The target is an HTH cro/C1-type domain-containing protein.

Target sequence: MAPLDDHDPLLRNKSGTARDRDPAEPVEELEIEAAIGHNVRLLRLQQGLTVAETAARIGISKAMMSKIENAQTSCSLSTLALLAKGFDVPVTSLFRGADVERPAAFVKAGTGAAIVRNGTREGHEYQLLGSLRGEHKRLECLHVTLSEKSQTYPLFQHPGTEFIYMLEGVMDYSHSRSVYRLHPGDSLQIDGEGAHGPIDLVSLPIRFLSVIAFPDSQV

Starting minibinder: MERPIMRMEKDGFLYITIDGREYKSYNPVNSKSEMIRLFDEFPEEYEKAKKKGLVDKFVHPDFTLIKR

In silico complex, binder last:
């Protein structure tokens, strides 16, 4: 129960940040820091404490306490643990309301964006099934229809993992040095770096789902 | 006729190997849908030039020859 010494290294403000909120900053980052400060302030007021009293109870400096409440610093995990212990709440309480609505992409059946077809590759239709923006993992989803035998089926190679789920028809699908005959309900997951693609359309029409998970971008 | 191979490399650029020649896209891409779109346009134009005996003069707005 003894008060912590002001010279305790654990009580030092770890923020040397002179950075105030920049209007160009992502809203998500600002909301997390503001939510922590807001919840800390609410807990302090609910317990009838001043900033100074709270700082002493928790074992941090008054300056640090003030910066936390005003979202002027990023809390370390150690500081969050001290706050939660001092208020006698789960650490997760400090994040209440910090979540933003999580994005989704809905595409109604038959409304996926079509890739414009050109030239002599008749009967090949590709529909984009949407994607998420920003820092989400890159996942590309295609609905593919092959309704006529074509003169040429390209082979593809790309980074990432591709998942193929057969919906209709029968086709031979090449990957690397192997060939797979796919029937409805069959699935194939491949390393996209192996040359791959349909090589024989055995029973038309062919429909399948193609999902590509690209690796994270490099700088 | 040899089956063309469309490659997206780690640099983000597209490469097409056809008849032992290699072409590279002027711009990077980062999606398979763009690979599919660009591939649909390239092989048809290449085959037209080949049938006319003009492969040596073939030029495409999105690709440049980097290996003969």
């Amino acid at each position: 129960m003894a008060p912590l010494d002001d010279h305790d290294p654990l009580l030092r403000n770890k923020s040397g940040t002179a950075r105030d909120r920049d209007p160009a900053e992502p809203v998500e980052e600002l909301e997390i820091e503001a939510a922590i400060g807001h919840n800390v302030r609410l807990l302090r007021l609910q317990q009838g404490l001043t900033v100074a009293e709270t700082a002493a109870r928790i074992g941090i400096s008054k300056a640090m306490m003030s910066k936390i409440e005003n979202a002027q610093t990023s809390c370390s995990l150690s500081t969050l643990a001290l706050l939660a212990k001092g208020f006698d709440v789960p650490v997760t309480s400090l994040f209440r309301g910090a979540d933003v609505e999580r994005p989704a992409a809905f595409v109604k059946a038959g409304t996926g964006a079509a890739i414009v077809r050109n030239g002599t590759r008749e009967g090949h239709e590709y529909q984009l099934l949407g994607s998420l923006r920003g820092e989400h993992k890159r996942l590309e989803c295609l609905h593919v229809t092959l309704s006529e035998k074509s003169q040429t089926y390209p082979l593809f190679q790309h980074p990432g993992t591709e998942f193929i789920y057969m919906l209709e028809g029968v086709m031979d699908y090449s990957h690397s040095r192997s060939v797979y005959r796919l029937h409805p309900g069959d699935s194939l997951q491949i390393d996209g770096e192996g040359a791959h693609g349909p090589i024989d359309l055995v029973s038309l029409p062919i429909r399948f789902l193609s999902v590509i998970a690209f690796p994270d971008s490099q700088v | 006729m040899e089956r063309p191979i469309m490659r997206m490399e780690k640099d983000g650029f597209l490469y097409i190997t056809i008849d032992g020649r290699e072409y590279k896209s002027y711009n990077p891409v980062n999606s398979k849908s763009e690979m599919i779109r660009l591939f649909d346009e390239f092989p048809e134009e290449y085959e037209k030039a080949k049938k006319k005996g003009l492969v040596d003069k073939f030029v495409h707005p999105d690709f440049t020859l980097i290996k003969r």

Nothing here is measured: both the structures and the outcomes are computed predictions.

The first design is R3Q/F39Y, and it is predicted to bind more tightly than the starting template. In the binder's N-terminal loop, Q3 keeps the hydrogen bond to the target's Y153 backbone but loses the one to P198, along with packing against I199. On the binder's helix, Y39 still rests on target P154 but leaves R121. These losses don't explain the gain. Both mutations go into the template.

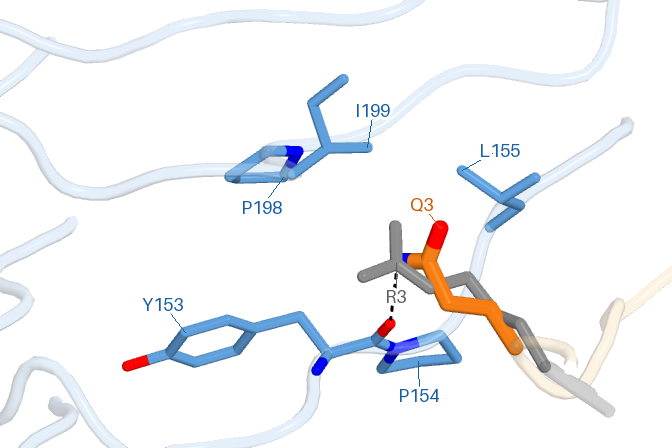
R3Q, with the old side chain in gray, the new one in orange, and target Y153, L155, P198 and I199 in blue. In every panel, a dashed line is a polar contact in that particular model; the text follows the consensus of the predictions, so the two can differ.

In the M6V/D40F variant, predicted binding is weaker than in the template. V6, on the binder's first strand, preserves the backbone pairing with target L155 and Q157 but no longer reaches P154. On the helix, F40 adds target R121 and Y126 to the aspartate's contact with V116. Removing an acid near target arginines may cost more than that packing returns, though neither mutation is tested alone.

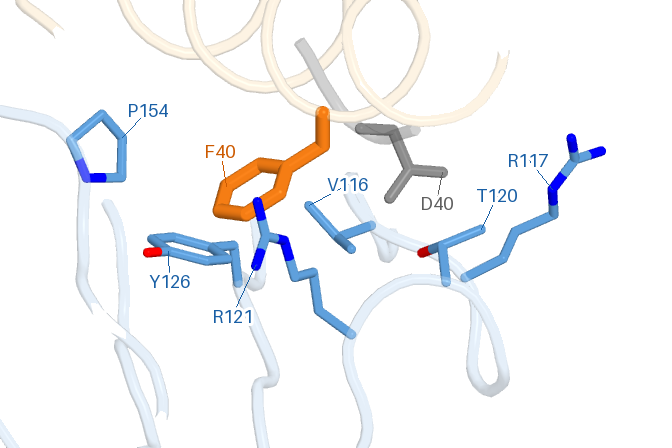
D40F among target V116, R117, R121 and Y126.

P4I/K32L/T64I sharply reduces modelled binding. The binder's helix residue K32 forms a salt bridge with target E162 and hydrogen bonds with H158 and H196. Leucine can do neither and lies against target L128, E140 and L142 in a shifted pose, while binder S33 loses its hydrogen bonds to target E140. I4 retains its backbone bond and position 64 has no steady target contact, so the missing lysine is the likeliest cause.

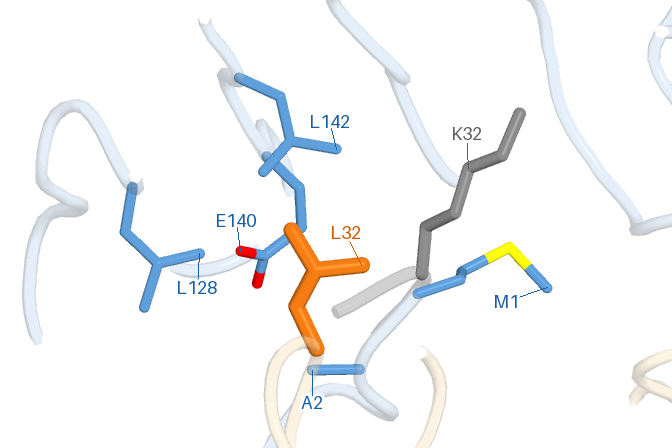
K32L near target L128, E140 and L142, with the old binder overlaid on the new pose.

Next is R7Q/K10L, predicted to be a much looser binder than the template. Strand position 7 leans on target Q157 before and after, while loop position 10 goes from grazing target V219 to grazing P159. Both mutations remove positive charge, but the contacts offer no clear reason for so large a drop.

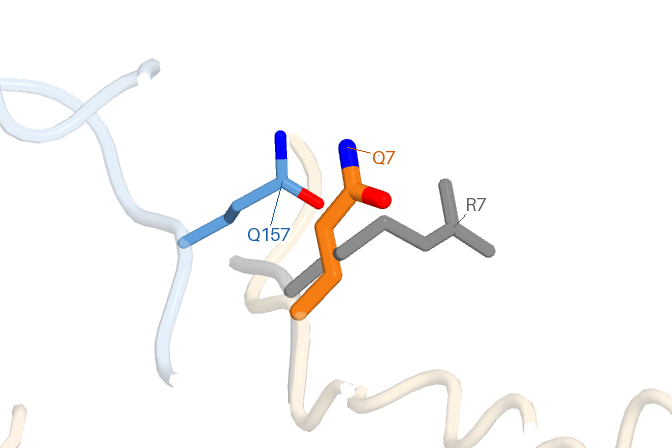
R7Q beside target Q157.

With S31G/M35E, the computed interaction is far weaker than the template's. Binder S31, just before the helix, only brushes target E140 and F214, whereas M35 sits against target H158. The variant cannot be placed reliably, so its contacts are unknown. Plausibly, a carboxylate is costly to bury where a nonpolar methionine fits.

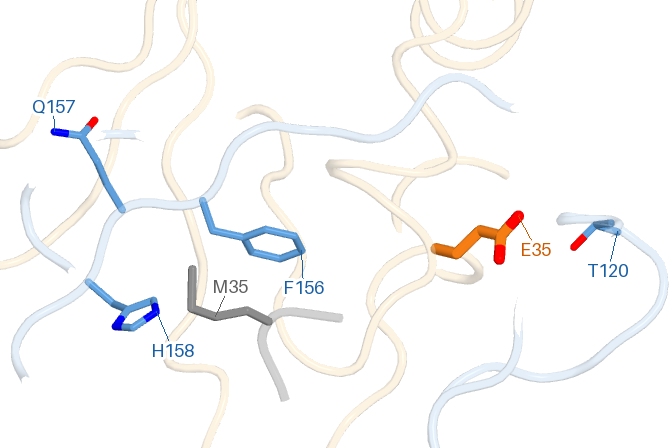
M35E overlaid on the template's pose, near target F156, Q157 and H158.

K10Y/K32T/D40K greatly reduces predicted binding. Threonine hydrogen-bonds to target E140 but lacks the reach and charge that let lysine engage E162, H158 and H196. The pose shifts again, and binder S33 loses its bonds to target E140. New contacts, including Y10 on target P159 and K40 on target Y126, apparently fail to compensate.

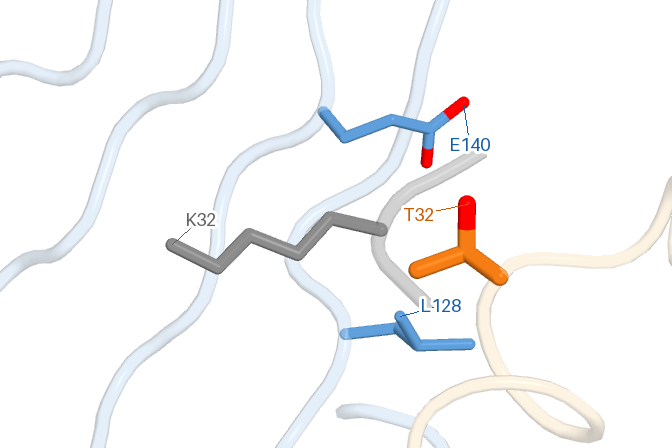
K32T near target L128 and E140, with the old binder overlaid on the new pose.

The I5V/S31T design is expected to bind more loosely than the template. Shortening strand residue I5 reduces its packing against target L155 to a glancing touch, while T31 settles against target E140. Either the lost hydrophobic contact or crowding beside E140, which hydrogen-bonds to the start of the binder's helix, could be responsible.

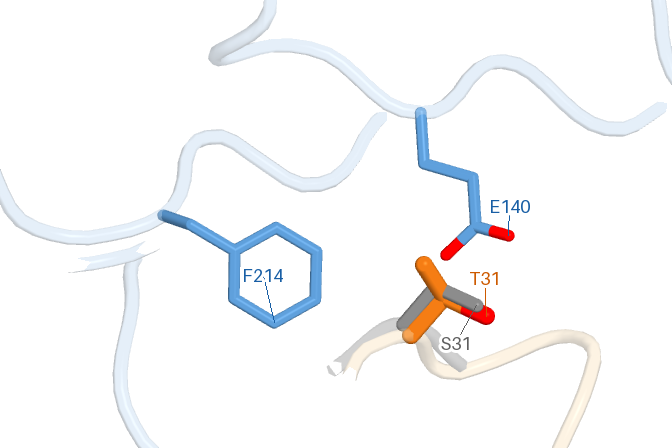
S31T beside target E140 and F214.

In the S31F/D40Q variant, modelled binding is weaker than in the template. F31 spreads over target K137, E140 and F214, where serine makes little contact, and Q40 stays on target V116 without the aspartate's charge. More contact is no guarantee of improvement: bulk at 31 or the lost charge may outweigh it.

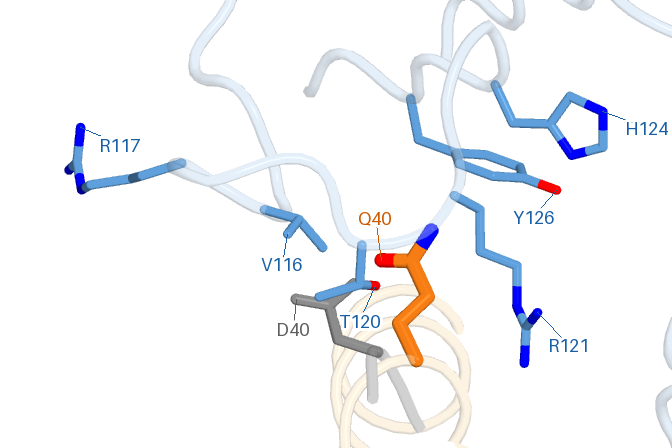
D40Q among target V116, R117, R121 and Y126.

K10T/D40E reduces computed binding. T10 gives up the lysine's faint touch on target V219, and the longer E40 trades target V116 for a salt bridge with R117. Binder M35 and Y39 also pick up target F156. This all looks reasonable on paper, so the contacts leave the result unexplained.

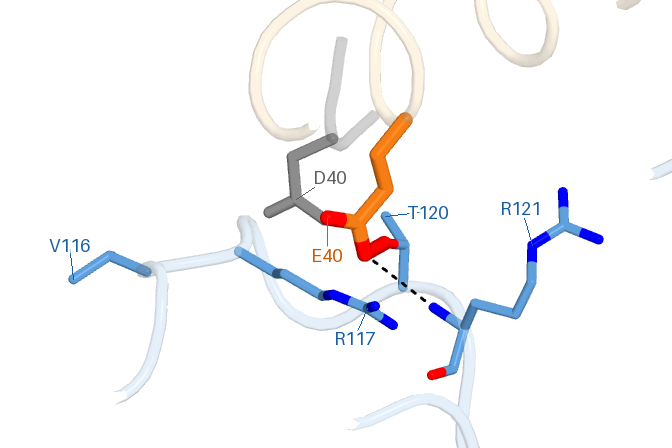
D40E near target V116, R117 and R121.

With I5M/R7H/Y39S, the prediction is a far looser binder than the template. M5 moves from target L155 to A195, and H7 stays against target Q157. S39 loses the tyrosine's contact with target P154 and only skims F156. Aromatic rings pack well on proline, so that loss is a good suspect, though the strand mutations may contribute.

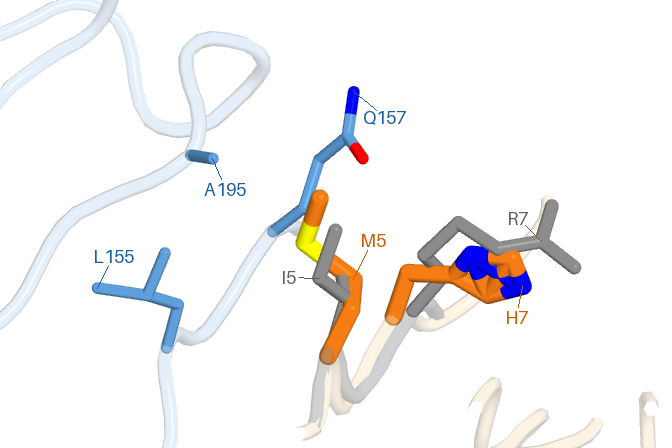
I5M and R7H alongside target L155, Q157 and A195.

In the S31L/I36E variant, the predicted interaction is much weaker than the template's, and no reliable pose emerges. The binder's helix residue I36 normally nestles among target I115, Y126 and F156. Putting a charge into that hydrophobic patch is probably expensive, and leucine also adds bulk at 31.

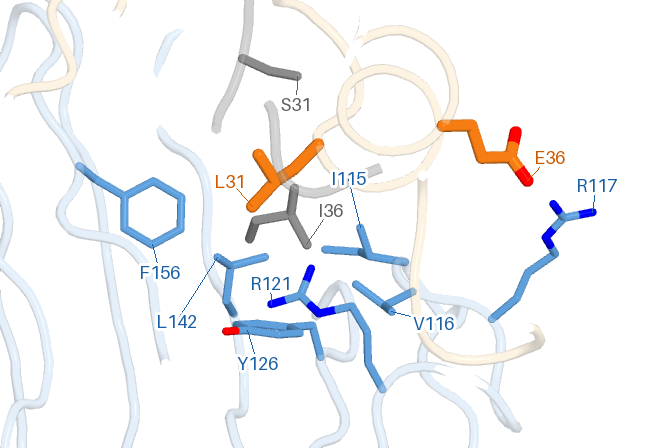
I36E and S31L overlaid on the template's pose, with target I115, Y126, L142 and F156.

S33Y/I36V lowers modelled binding. At the start of the helix, Y33 keeps its backbone bond to target E140 and extends over A113, A114, I115, L128 and L142, but serine's side-chain hydrogen bond to E140 is gone. V36 touches the same hydrophobic patch as isoleucine. The lost bond or valine's smaller volume may outweigh the gains, which include a salt bridge from binder D40 to target R117.

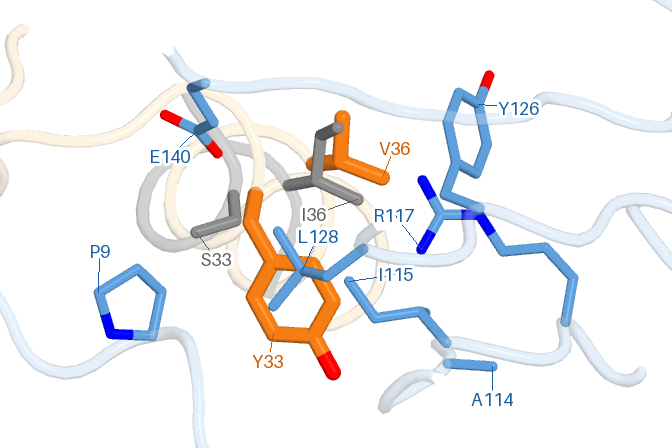
S33Y and I36V near target I115, Y126, L128 and E140.

The I5Q/S31N/S33F design is predicted to bind far more loosely than the template. Its placement is too uncertain to read contacts from. Phenylalanine cannot supply serine's side-chain bond to target E140, and glutamine makes the partner of target L155 polar, so there are several possible causes.

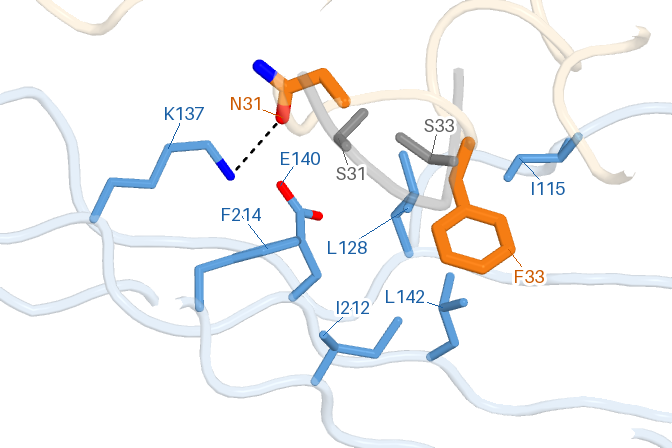
S33F and S31N with target I115, L128, E140 and F214.

For R7Y/I36Y, computed binding is much weaker than the template's, again without a dependable pose. In the template, R7 lies on target Q157 and I36 occupies the target's I115, Y126 and F156 patch. Tyrosine may be too large for that space, although its effect can't be separated from R7Y.

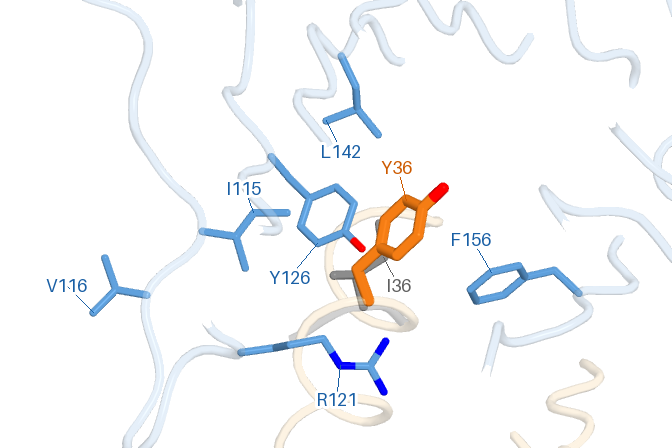
I36Y among target I115, Y126, L142 and F156.

P4M/K32I/S33Y severely reduces predicted binding and leaves the pose unresolved. Binder P4 bonds to target L155 through its backbone, which methionine could in principle also do. The likelier problem is removing both the K32 amine that engages target E162 and the S33 hydroxyl positioned for target E140.

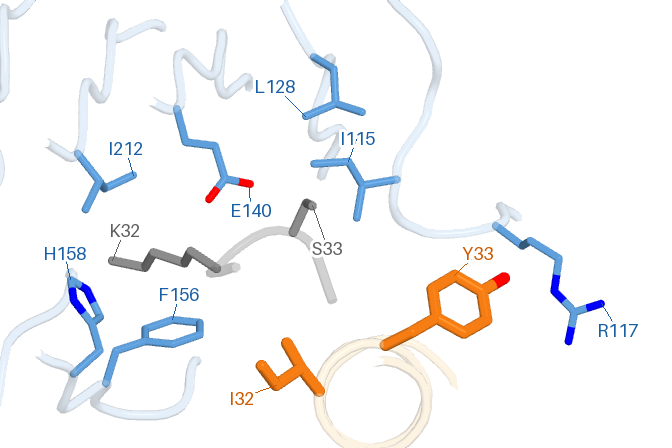
K32I and S33Y overlaid on the template's pose, near target I115, E140, F156 and H158.

Next is K10S/S31G/P43F, predicted to be a tighter binder than the template. Helix residue P43 has no steady target contact, but F43 reaches target R121, and replacing proline may also stabilize the helix. S10 makes no lasting contact, and G31, like serine, just grazes target E140 and F214. F43 is an appealing explanation, though it isn't isolated. Glycine being tolerated here also points toward M35E as the problem in S31G/M35E. All three mutations join the template.

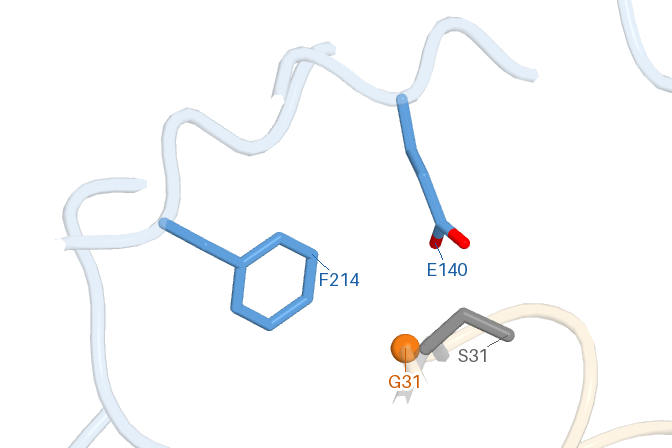
S31G beside target E140 and F214.

In the Q3R/K32F/D40E variant, modelled binding is weaker than in the updated template. R3 regains target I199, and E40 forms a salt bridge with target R121 and a hydrogen bond with Y126. F32 keeps the backbone bond to target E140 and packs against H158, I212 and F214, but loses lysine's polar links to E162, H158 and H196. Filling that site seems a poor substitute for matching its charge.

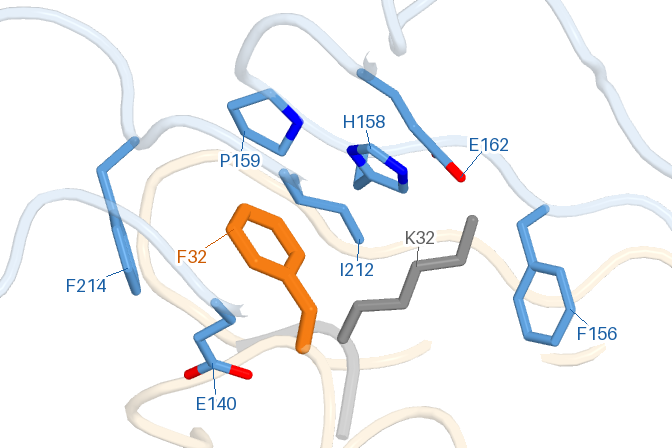
K32F among target E140, H158, E162, I212 and F214.

M6V/F13Y boosts predicted binding and is carried forward. V6 maintains the backbone pairing with target L155 and Q157 and this time touches both P154 and F156. Binder M35 gains target F156, while binder I5 loses target L155. Y13, on the second strand, has no steady target contact. Valine's preference for strands may help, but the contacts don't settle which mutation matters. The result does suggest that D40F was the liability in M6V/D40F.

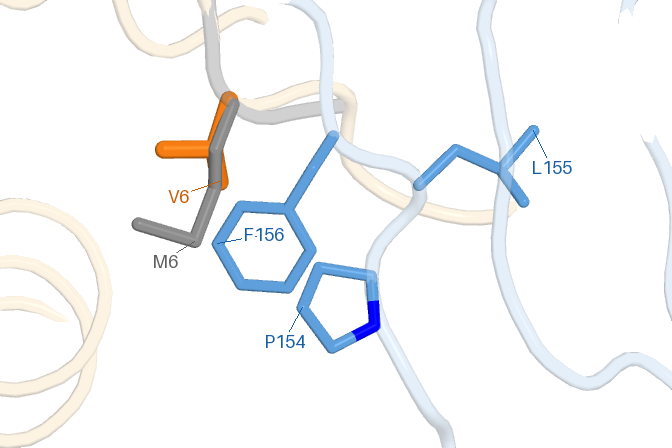
M6V beside target P154, L155 and F156.

The best design overall carries R3Q/M6V/K10S/F13Y/S31G/F39Y/P43F. It is predicted to bind far better than the start, with a confidently modelled interface.

Final sequence: MEQPIVRMESDGYLYITIDGREYKSYNPVNGKSEMIRLYDEFFEEYEKAKKKGLVDKFVHPDFTLIKR

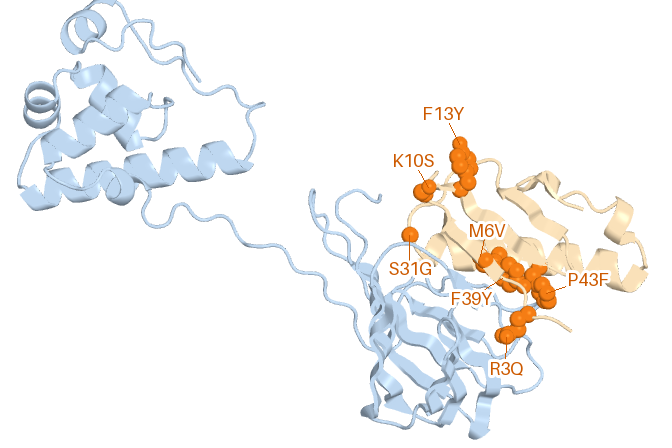
The final complex, with the target in pale blue, the binder in pale orange, and side chains that differ from the start as orange spheres.

For this target, the predictions favor a binder that pairs a strand with the target and lays a helix beside it. Binder positions 4, 6 and 8 make backbone hydrogen bonds to target L155 and Q157, with a nonpolar side chain at 6 covering target P154 and F156. On the helix, they favor lysine at 32 for target E162, H158 and H196, serine at 33 for target E140, methionine at 35 against target F156 and H158, and isoleucine at 36 for the target's hydrophobic patch. Aromatics at 39 and 43 suit the surface around target P154 and R121.

The predictions also lean toward keeping binder position 31 very small and retaining R7 and D40. They argue against replacing K32, putting acids at 35 or 36, or forcing rings into 33 or 36. Since every design changes several residues, these preferences for single positions remain inferences.